Fitting a nanobody to a minimal CRISPR polymerase domain

A site where a helix lies beside an exposed strand poses a mixed chemical problem: backbone groups need hydrogen-bond partners, nonpolar side chains need cover, and the polar residues among them must be accommodated. Here that site belonged to a minimal CRISPR polymerase domain-containing protein from Streptosporangiaceae.

Target sequence: MAQLSHSAQVIYAYFDGDDVGPQLELRLLDNEIEEARTYSLSVSKALNRVREMLEAAGVSDVIACGGDDLIVSWPRGSISLKTINEIAADFHRLSGRTMSVGIGRSPREAAENLHRAKLMGKNQVVLPVEAAE

Starting nanobody: QVQLQESGGGLVQAGGSLRLSCAASGSTFRIAAMGWYRQAPGKLRELVAAISNDGDTIYADSVKGRFTISRDNAKNTVYLQMNSLKAEDTAVYYCNAIARINRIGINYWGQGTQVTVSS

Folding the sequences together gives this model.
Amino acid sequence: MAQLSHSAQVIYAYFDGDDVGPQLELRLLDNEIEEARTYSLSVSKALNRVREMLEAAGVSDVIACGGDDLIVSWPRGSISLKTINEIAADFHRLSGRTMSVGIGRSPREAAENLHRAKLMGKNQVVLPVEAAE
Amino acid sequence: QVQLQESGGGLVQAGGSLRLSCAASGSTFRIAAMGWYRQAPGKLRELVAAISNDGDTIYADSVKGRFTISRDNAKNTVYLQMNSLKAEDTAVYYCNAIARINRIGINYWGQGTQVTVSS
């Protein structure tokens, strides 16, 4: 009786821009409308870049794409930690904000790991086990 | 490699209390957060409580006000004080630790300790 299936496992990832909403709010509270507009466009560009890089790297499904977050899945092994870090670096370069990323073997586990990344000070990737592919 | 050793589980009557402990050991490393998850038969493992090395905490809604997480950073040990226990708290409780290397958090898990709450 098999304990584990060797069928291709799906990896889920939540990419979430750090403090994107609060940074827009600060500009609006200071009546900096043009700066708010420019910032908002930069975040949109950055998120589009993230999606493009994920699609090029082998994402199999884009489950949700919000204004500053992206929930995706891919076959285990298709996307490396190096690629995930490069994606976060490009988001930072384009938007000025860091990203937190939760990785899981289910959407629930990915969300839990995103919350852990936020607990630990943001700007990091949290994996479900010692190593995830 | 991090090793986690849980203790303090057991059988307790509803309304009672237990205190779980978990010590992290192994190679030299920096633990960024520790916490507790639980899994009842046929259910998914779920967060109970977690605490960062800076003292920030999160709790599942179902345990807020009854459970308290704390830690001793000098011993790399986390504690879960579980008060006002209910039958629904029956589960295997797993210690979790996250070691951080640069921007990468890596989860480590203990083998689990059984908590059984009888009516």
């Amino acid at each position: 009786m098999a304990q584990l299936s060797h069928s291709a496992q799906v990896i889920y990832a939540y990419f979430d821009g750090d403090d994107v909403g609060p940074q827009l709010e600060l500009r609006l509270l200071d009546n900096e409308i043009e700066e708010a507009r420019t910032y908002s466009l930069s975040v949109s560009k950055a998120l589009n870049r993230v999606r493009e890089m994920l699609e090029a790297a082998g994402v199999s499904d884009v489950i949700a794409c919000g204004g500053d977050d992206l929930i995706v899945s891919w076959p285990r092994g298709s996307i490396s930690l190096k690629t995930i870090n490069e994606i976060a670096a490009d988001f930072h370069r384009l938007s000025g904000r860091t990203m937190s990323v939760g990785i899981g073997r289910s959407p629930r586990e990915a969300a839990e790991n995103l919350h852990r990344a936020k607990l630990m000070g943001k700007n990091q990737v949290v994996l479900p086990v010692e190593a995830a592919e | 490699q991090v090793q986690l050793q849980e203790s303090g589980g057991g059988l307790v009557q509803a309304g009672g209390s237990l205190r779980l402990s978990c010590a992290a050991s192994g190679s030299t490393f920096r633990i960024a957060a520790m916490g507790w998850y639980r899994q009842a038969p046929g259910k998914l493992r779920e967060l109970v409580a977690a605490i960062s090395n800076d003292g920030d905490t999160i709790y599942a809604d179902s345990v807020k006000g009854r459970f308290t997480i704390s830690r001793d950073n000098a011993k790399n040990t986390v504690y879960l004080q579980m008060n006002s226990l209910k039958a629904e708290d029956t589960a295997v409780y797993y210690c979790n630790a996250i070691a951080r290397i640069n921007r990468i958090g890596i989860n480590y898990w203990g083998q689990g300790t059984q908590v059984t709450v009888s009516s």

Residues are numbered sequentially along each chain, without an antibody scheme. Initially, the binder's CDR3 paired with the target backbone at V125 and L127, while CDR1, CDR2 and the framework met the target helix carrying R116, L119 and M120. All structures and binding effects were computed, not measured in a laboratory. Each variant was made from the working design, the best so far, and every mutation was in the binder.

1. Set against the starting design, the R103N variant was predicted to bind far worse. In CDR3, arginine had hydrogen-bonded to target N85 and N123, lain against N123 and Q124, and paired its backbone with V125. The variant could not be placed reliably. Asparagine may have been too short, or poorly suited to strand pairing.

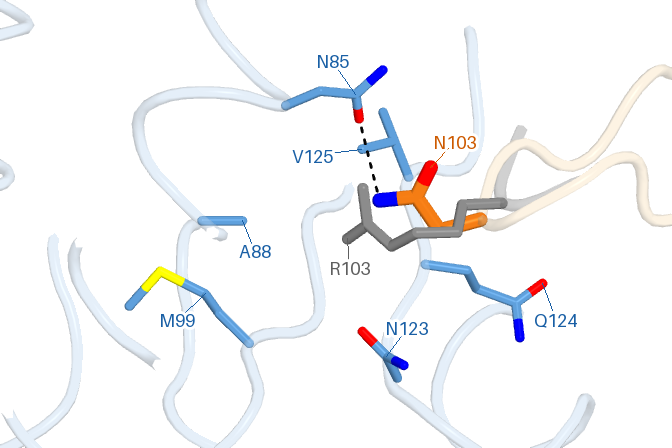
R103N near target N85, N123 and V125, with the old side chain gray, the new one orange and target residues blue. The close-ups each come from a single predicted structure, whose polar contacts are dashed; the text follows the consensus of the predictions, so the two can differ.

2. When N107F was introduced, the modelled complex was much weaker. This CDR3 asparagine had hydrogen-bonded to target N113, R116 and the backbone of L127. A phenyl ring cannot make those bonds, which may explain why no dependable binding arrangement emerged.

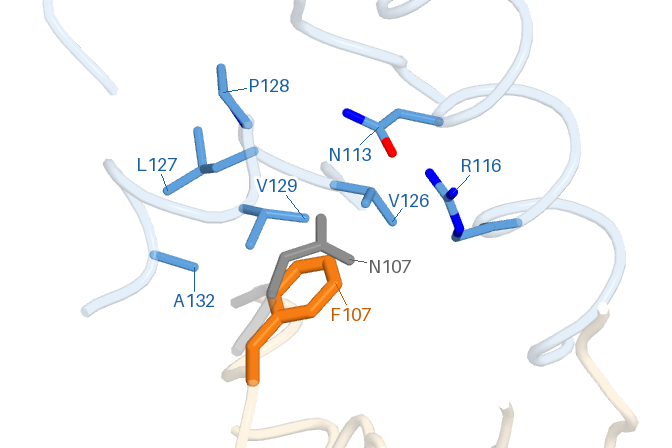
N107F near target N113, R116 and L127.

3. With S52R+T57S+I106R+N107G, the binder was expected to bind far less avidly. Binder S52 had rested on target L119, T57 had grazed it, and I106 had lacked a steady partner. The variant's placement was uncertain. Removing the polar side chain at 107 was a plausible cause, but no mutation was tested separately.

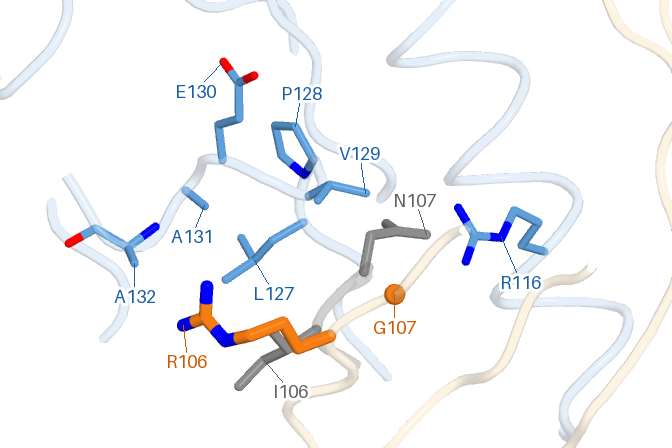
N107G and I106R near target R116, L127 and V129.

4. For R100S, the model indicated improved binding. In CDR3, arginine's hydrogen bond to the backbone of target M120 gave way to one from serine to target Q124. Binder Y37, I58 and I98 gained contacts with target V129, H115 and V126, respectively, although some other packing was lost. A small polar residue apparently fitted better here, and this became the working design.

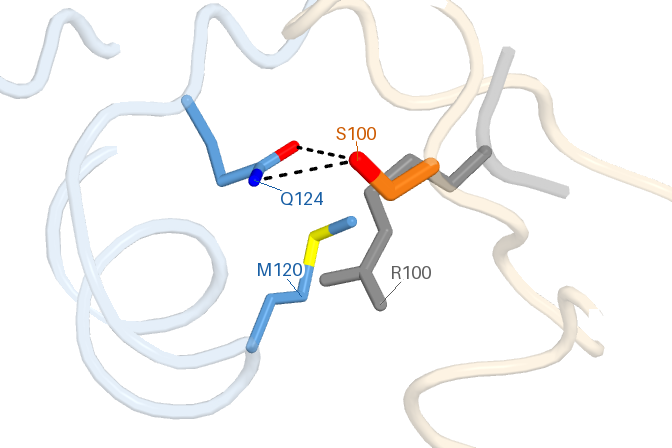
R100S near target M120 and Q124.

5. Following I104Y, predicted affinity fell sharply relative to the working design. The CDR3 isoleucine had nestled against target L81 and V125, and tyrosine yielded no trustworthy complex. This nonpolar patch probably accommodated an aliphatic side chain more readily than a large ring tipped with a hydroxyl.

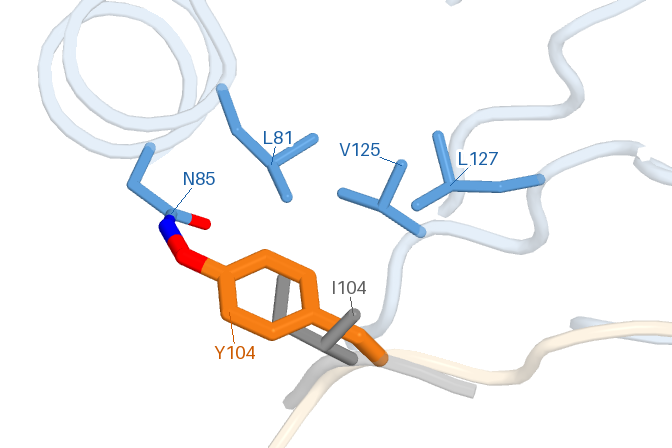
I104Y near target L81, V125 and L127.

6. For the S100A variant, expected binding was much weaker than the working design's. Alanine lost the hydrogen bond to target Q124 and only brushed M120, while binder Y37 and I98 lost their recently gained contacts. Since alanine is serine without its hydroxyl, the comparison suggested that small size alone was insufficient.

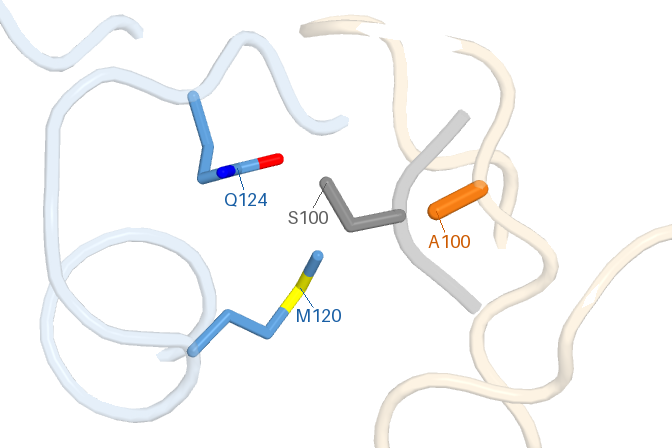
S100A near target M120 and Q124.

7. Compared with the working design, the A33L variant showed far superior predicted binding. In CDR1, alanine had scarcely reached target L119, whereas leucine lay against R116, L119 and M120, plausibly burying more of the helix's nonpolar surface. The binder shifted, bringing its L44 onto target R108 and I106 onto V129, and pairing its G105 backbone with L127. Although binder Y37, S52 and I58 each gave up some packing, A33L was carried forward.

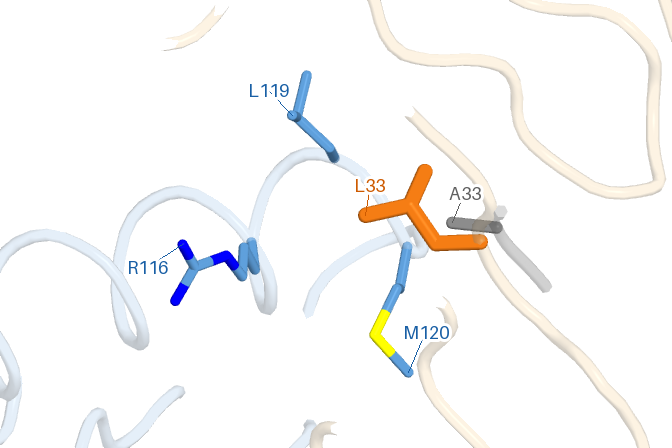
A33L near target R116, L119 and M120.

8. Introducing S52N made the computed complex much weaker. In CDR2, serine's marginal contact with target L119 became a hydrogen bond to that residue's backbone. However, the binder shifted again, trading the new contacts of its L44, G105 and I106 for packing on target E112, H115 and V129. The rearrangement seemingly cost more than the added bond supplied.

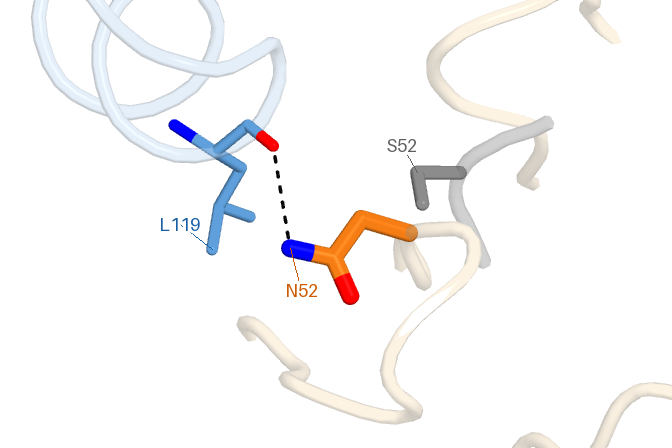
S52N near target L119.

9. With R30S+S52N+I58Y+N107Q, the binder was predicted to bind more avidly. Binder Q107 kept hydrogen bonds to target N113 and the L127 backbone, lost its backbone-to-backbone pairing, and added packing against R116, V126 and V129. Binder Y58 covered target H115 as well as L119, N52 bonded to the L119 backbone, and position 30 still had no steady contact. The larger side chains may have outweighed packing lost at binder positions 32, 33 and 106, but none could be credited alone. All four mutations entered the working design.

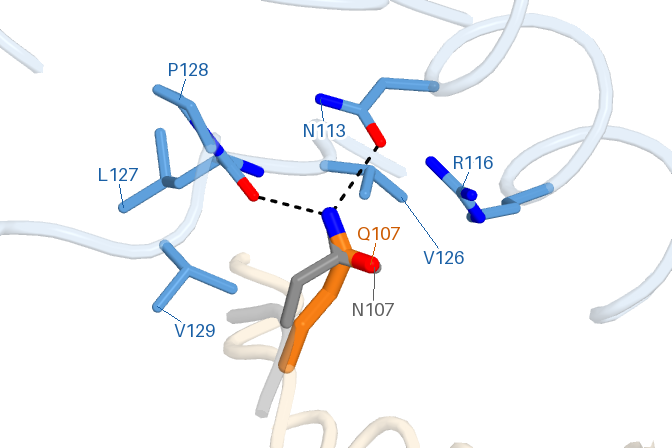
N107Q near target N113, R116, V126, L127 and V129.

10. The model reported essentially unaltered binding for A32I. This CDR1 position went from skimming target M120 to resting against it, and the backbone of binder N102 gained a hydrogen bond to target N85. These additions brought no evident benefit, so alanine stayed.

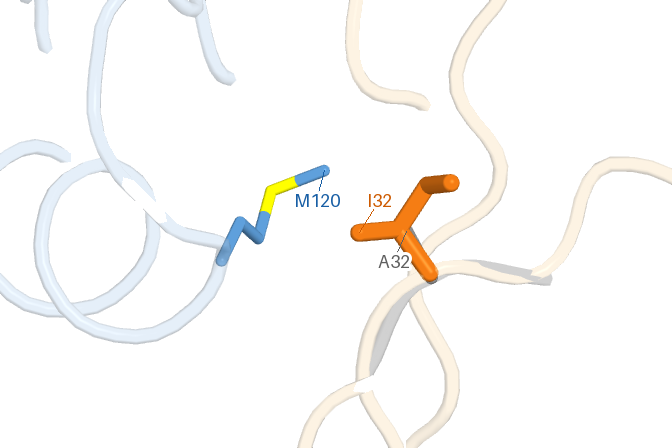
A32I near target M120.

11. After A32R, computed affinity was maintained. Arginine also leaned on target M120, and the same bond from binder N102 appeared. With small, branched and charged residues performing alike, position 32 seemed permissive, and the working design was unchanged.

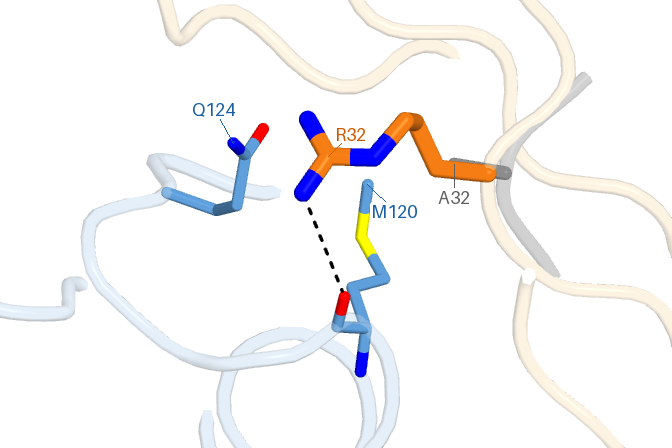
A32R near target M120 and Q124.

12. The A50G+N52D+Y58I+G105K variant was expected to bind far more weakly than the working design. Binder K105 preserved the backbone pairing and added contacts with target M120, Q124 and V126. However, the mutated CDR2 positions all lost hold of the target, and binder L33 and Y37 lost packing on the helix. Disengagement from the helix probably drove the decline, though no single mutation could be blamed.

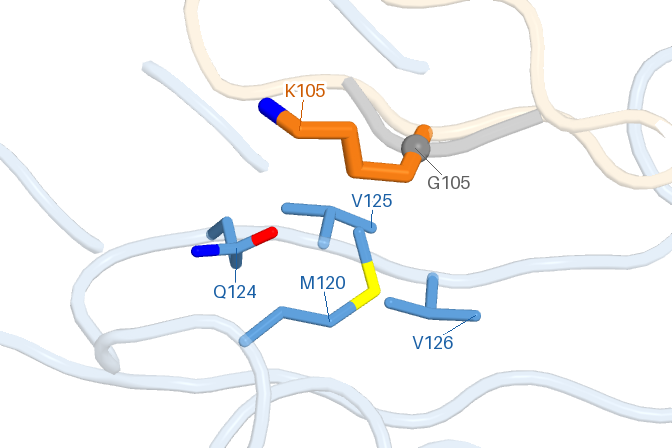
G105K near target M120, Q124 and V126.

13. Set beside the working design, the L33H variant was indistinguishable in predicted binding. Histidine covered target L119 and M120 as leucine had, suggesting that reach and shape mattered more than strictly aliphatic chemistry. Leucine was retained.

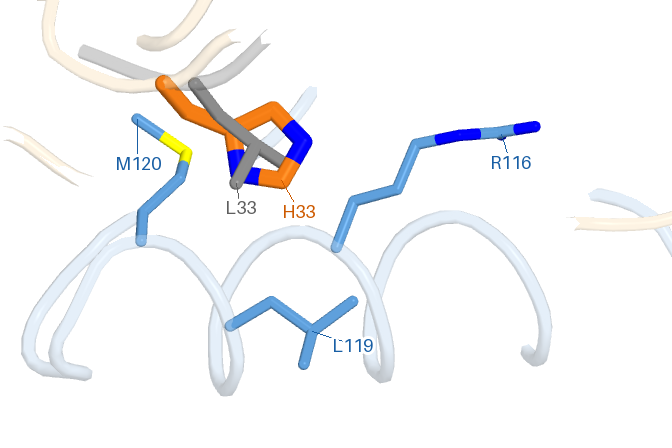
L33H near target R116, L119 and M120.

14. When R103Q was introduced, the modelled complex was about as tight as before. Glutamine lost arginine's hydrogen bonds to target N85, M99 and N123, but kept the packing on N123 and the backbone pairing with V125. The charge and side-chain bonds therefore appeared dispensable in this background, although the working design kept arginine.

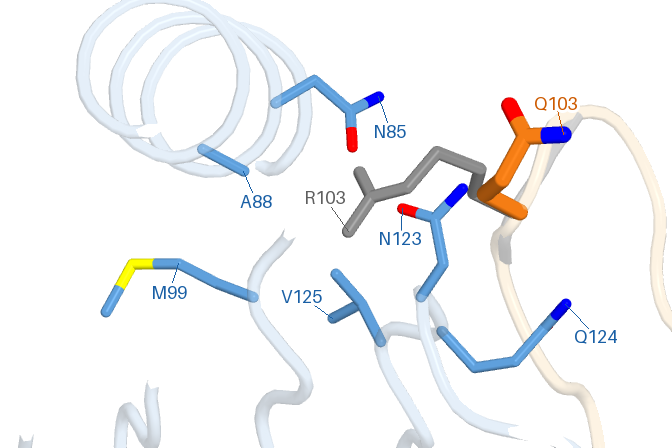
R103Q near target N85, M99, N123 and V125.

15. With L33V, the binder was predicted to hold the target far less avidly. Leucine had covered target L119 and M120, whereas valine left the binder's position unresolved. Shortness alone seemed an incomplete explanation, since alanine had supported a complex. Branching next to the backbone may have fitted poorly.

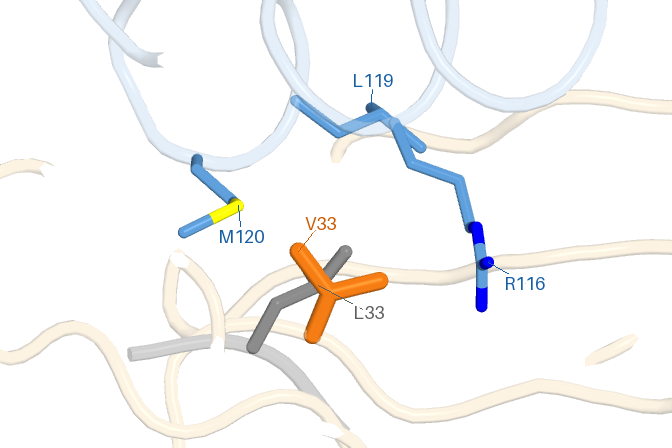
L33V near target R116, L119 and M120.

16. For N52P+N102T+I104E+G105Y, the model returned severely impaired binding. Binder N52 had bonded to target L119, N102 had grazed N85, and I104 and G105 had engaged V125 and L127. No reliable structure remained to inspect. A carboxylate on a nonpolar patch, a ring in place of glycine, or proline's inability to donate a hydrogen bond could each have contributed.

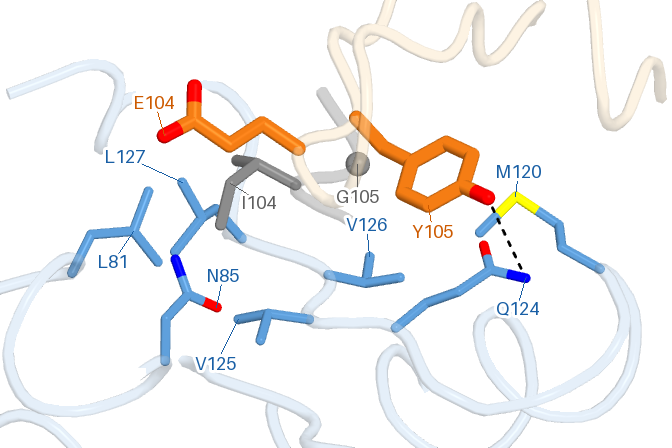
G105Y and I104E near target L81, M120, V125 and L127.

The best design overall was variant 9, carrying R30S+A33L+S52N+I58Y+R100S+N107Q relative to the start. Its predicted binding was far better than the starting nanobody's, and its interface was modelled with confidence.

Final sequence: QVQLQESGGGLVQAGGSLRLSCAASGSTFSIALMGWYRQAPGKLRELVAAINNDGDTYYADSVKGRFTISRDNAKNTVYLQMNSLKAEDTAVYYCNAIASINRIGIQYWGQGTQVTVSS

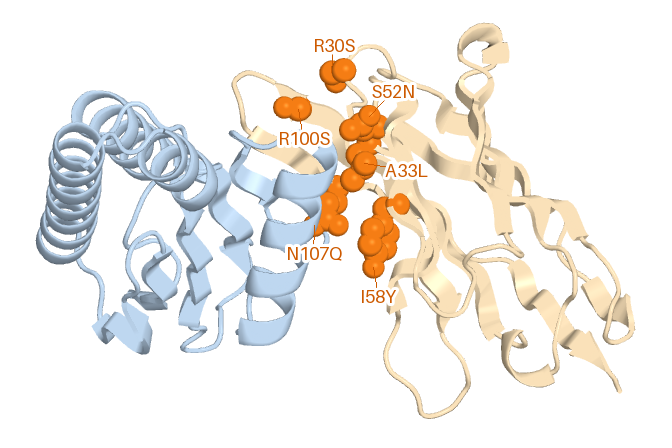
The final complex, with the target pale blue, the binder pale orange and side chains that differ from the start as orange spheres.

Taken together, the predictions favored a binder that held both the target's strand and its helix. Along the strand, they favored backbone pairing through binder positions 103 and 105, an aliphatic residue at 104, a small hydroxyl-bearing one at 100 for target Q124, and an amide at 107 for target N113 and L127. Either arginine or glutamine served at 103.

On the helix, they favored leucine or histidine at binder position 33 over target L119 and M120, supported by binder Y37 and I98, while position 32 tolerated variety. Binder N52, Y58 and Q107 were favored only as part of a group, and N52 alone was strongly disfavored. The single changes to avoid, by these predictions, also included valine at 33, alanine at 100, asparagine at 103, tyrosine at 104 and phenylalanine at 107. More broadly, the predictions disfavored extra strand contacts that came at the expense of the grip on the helix.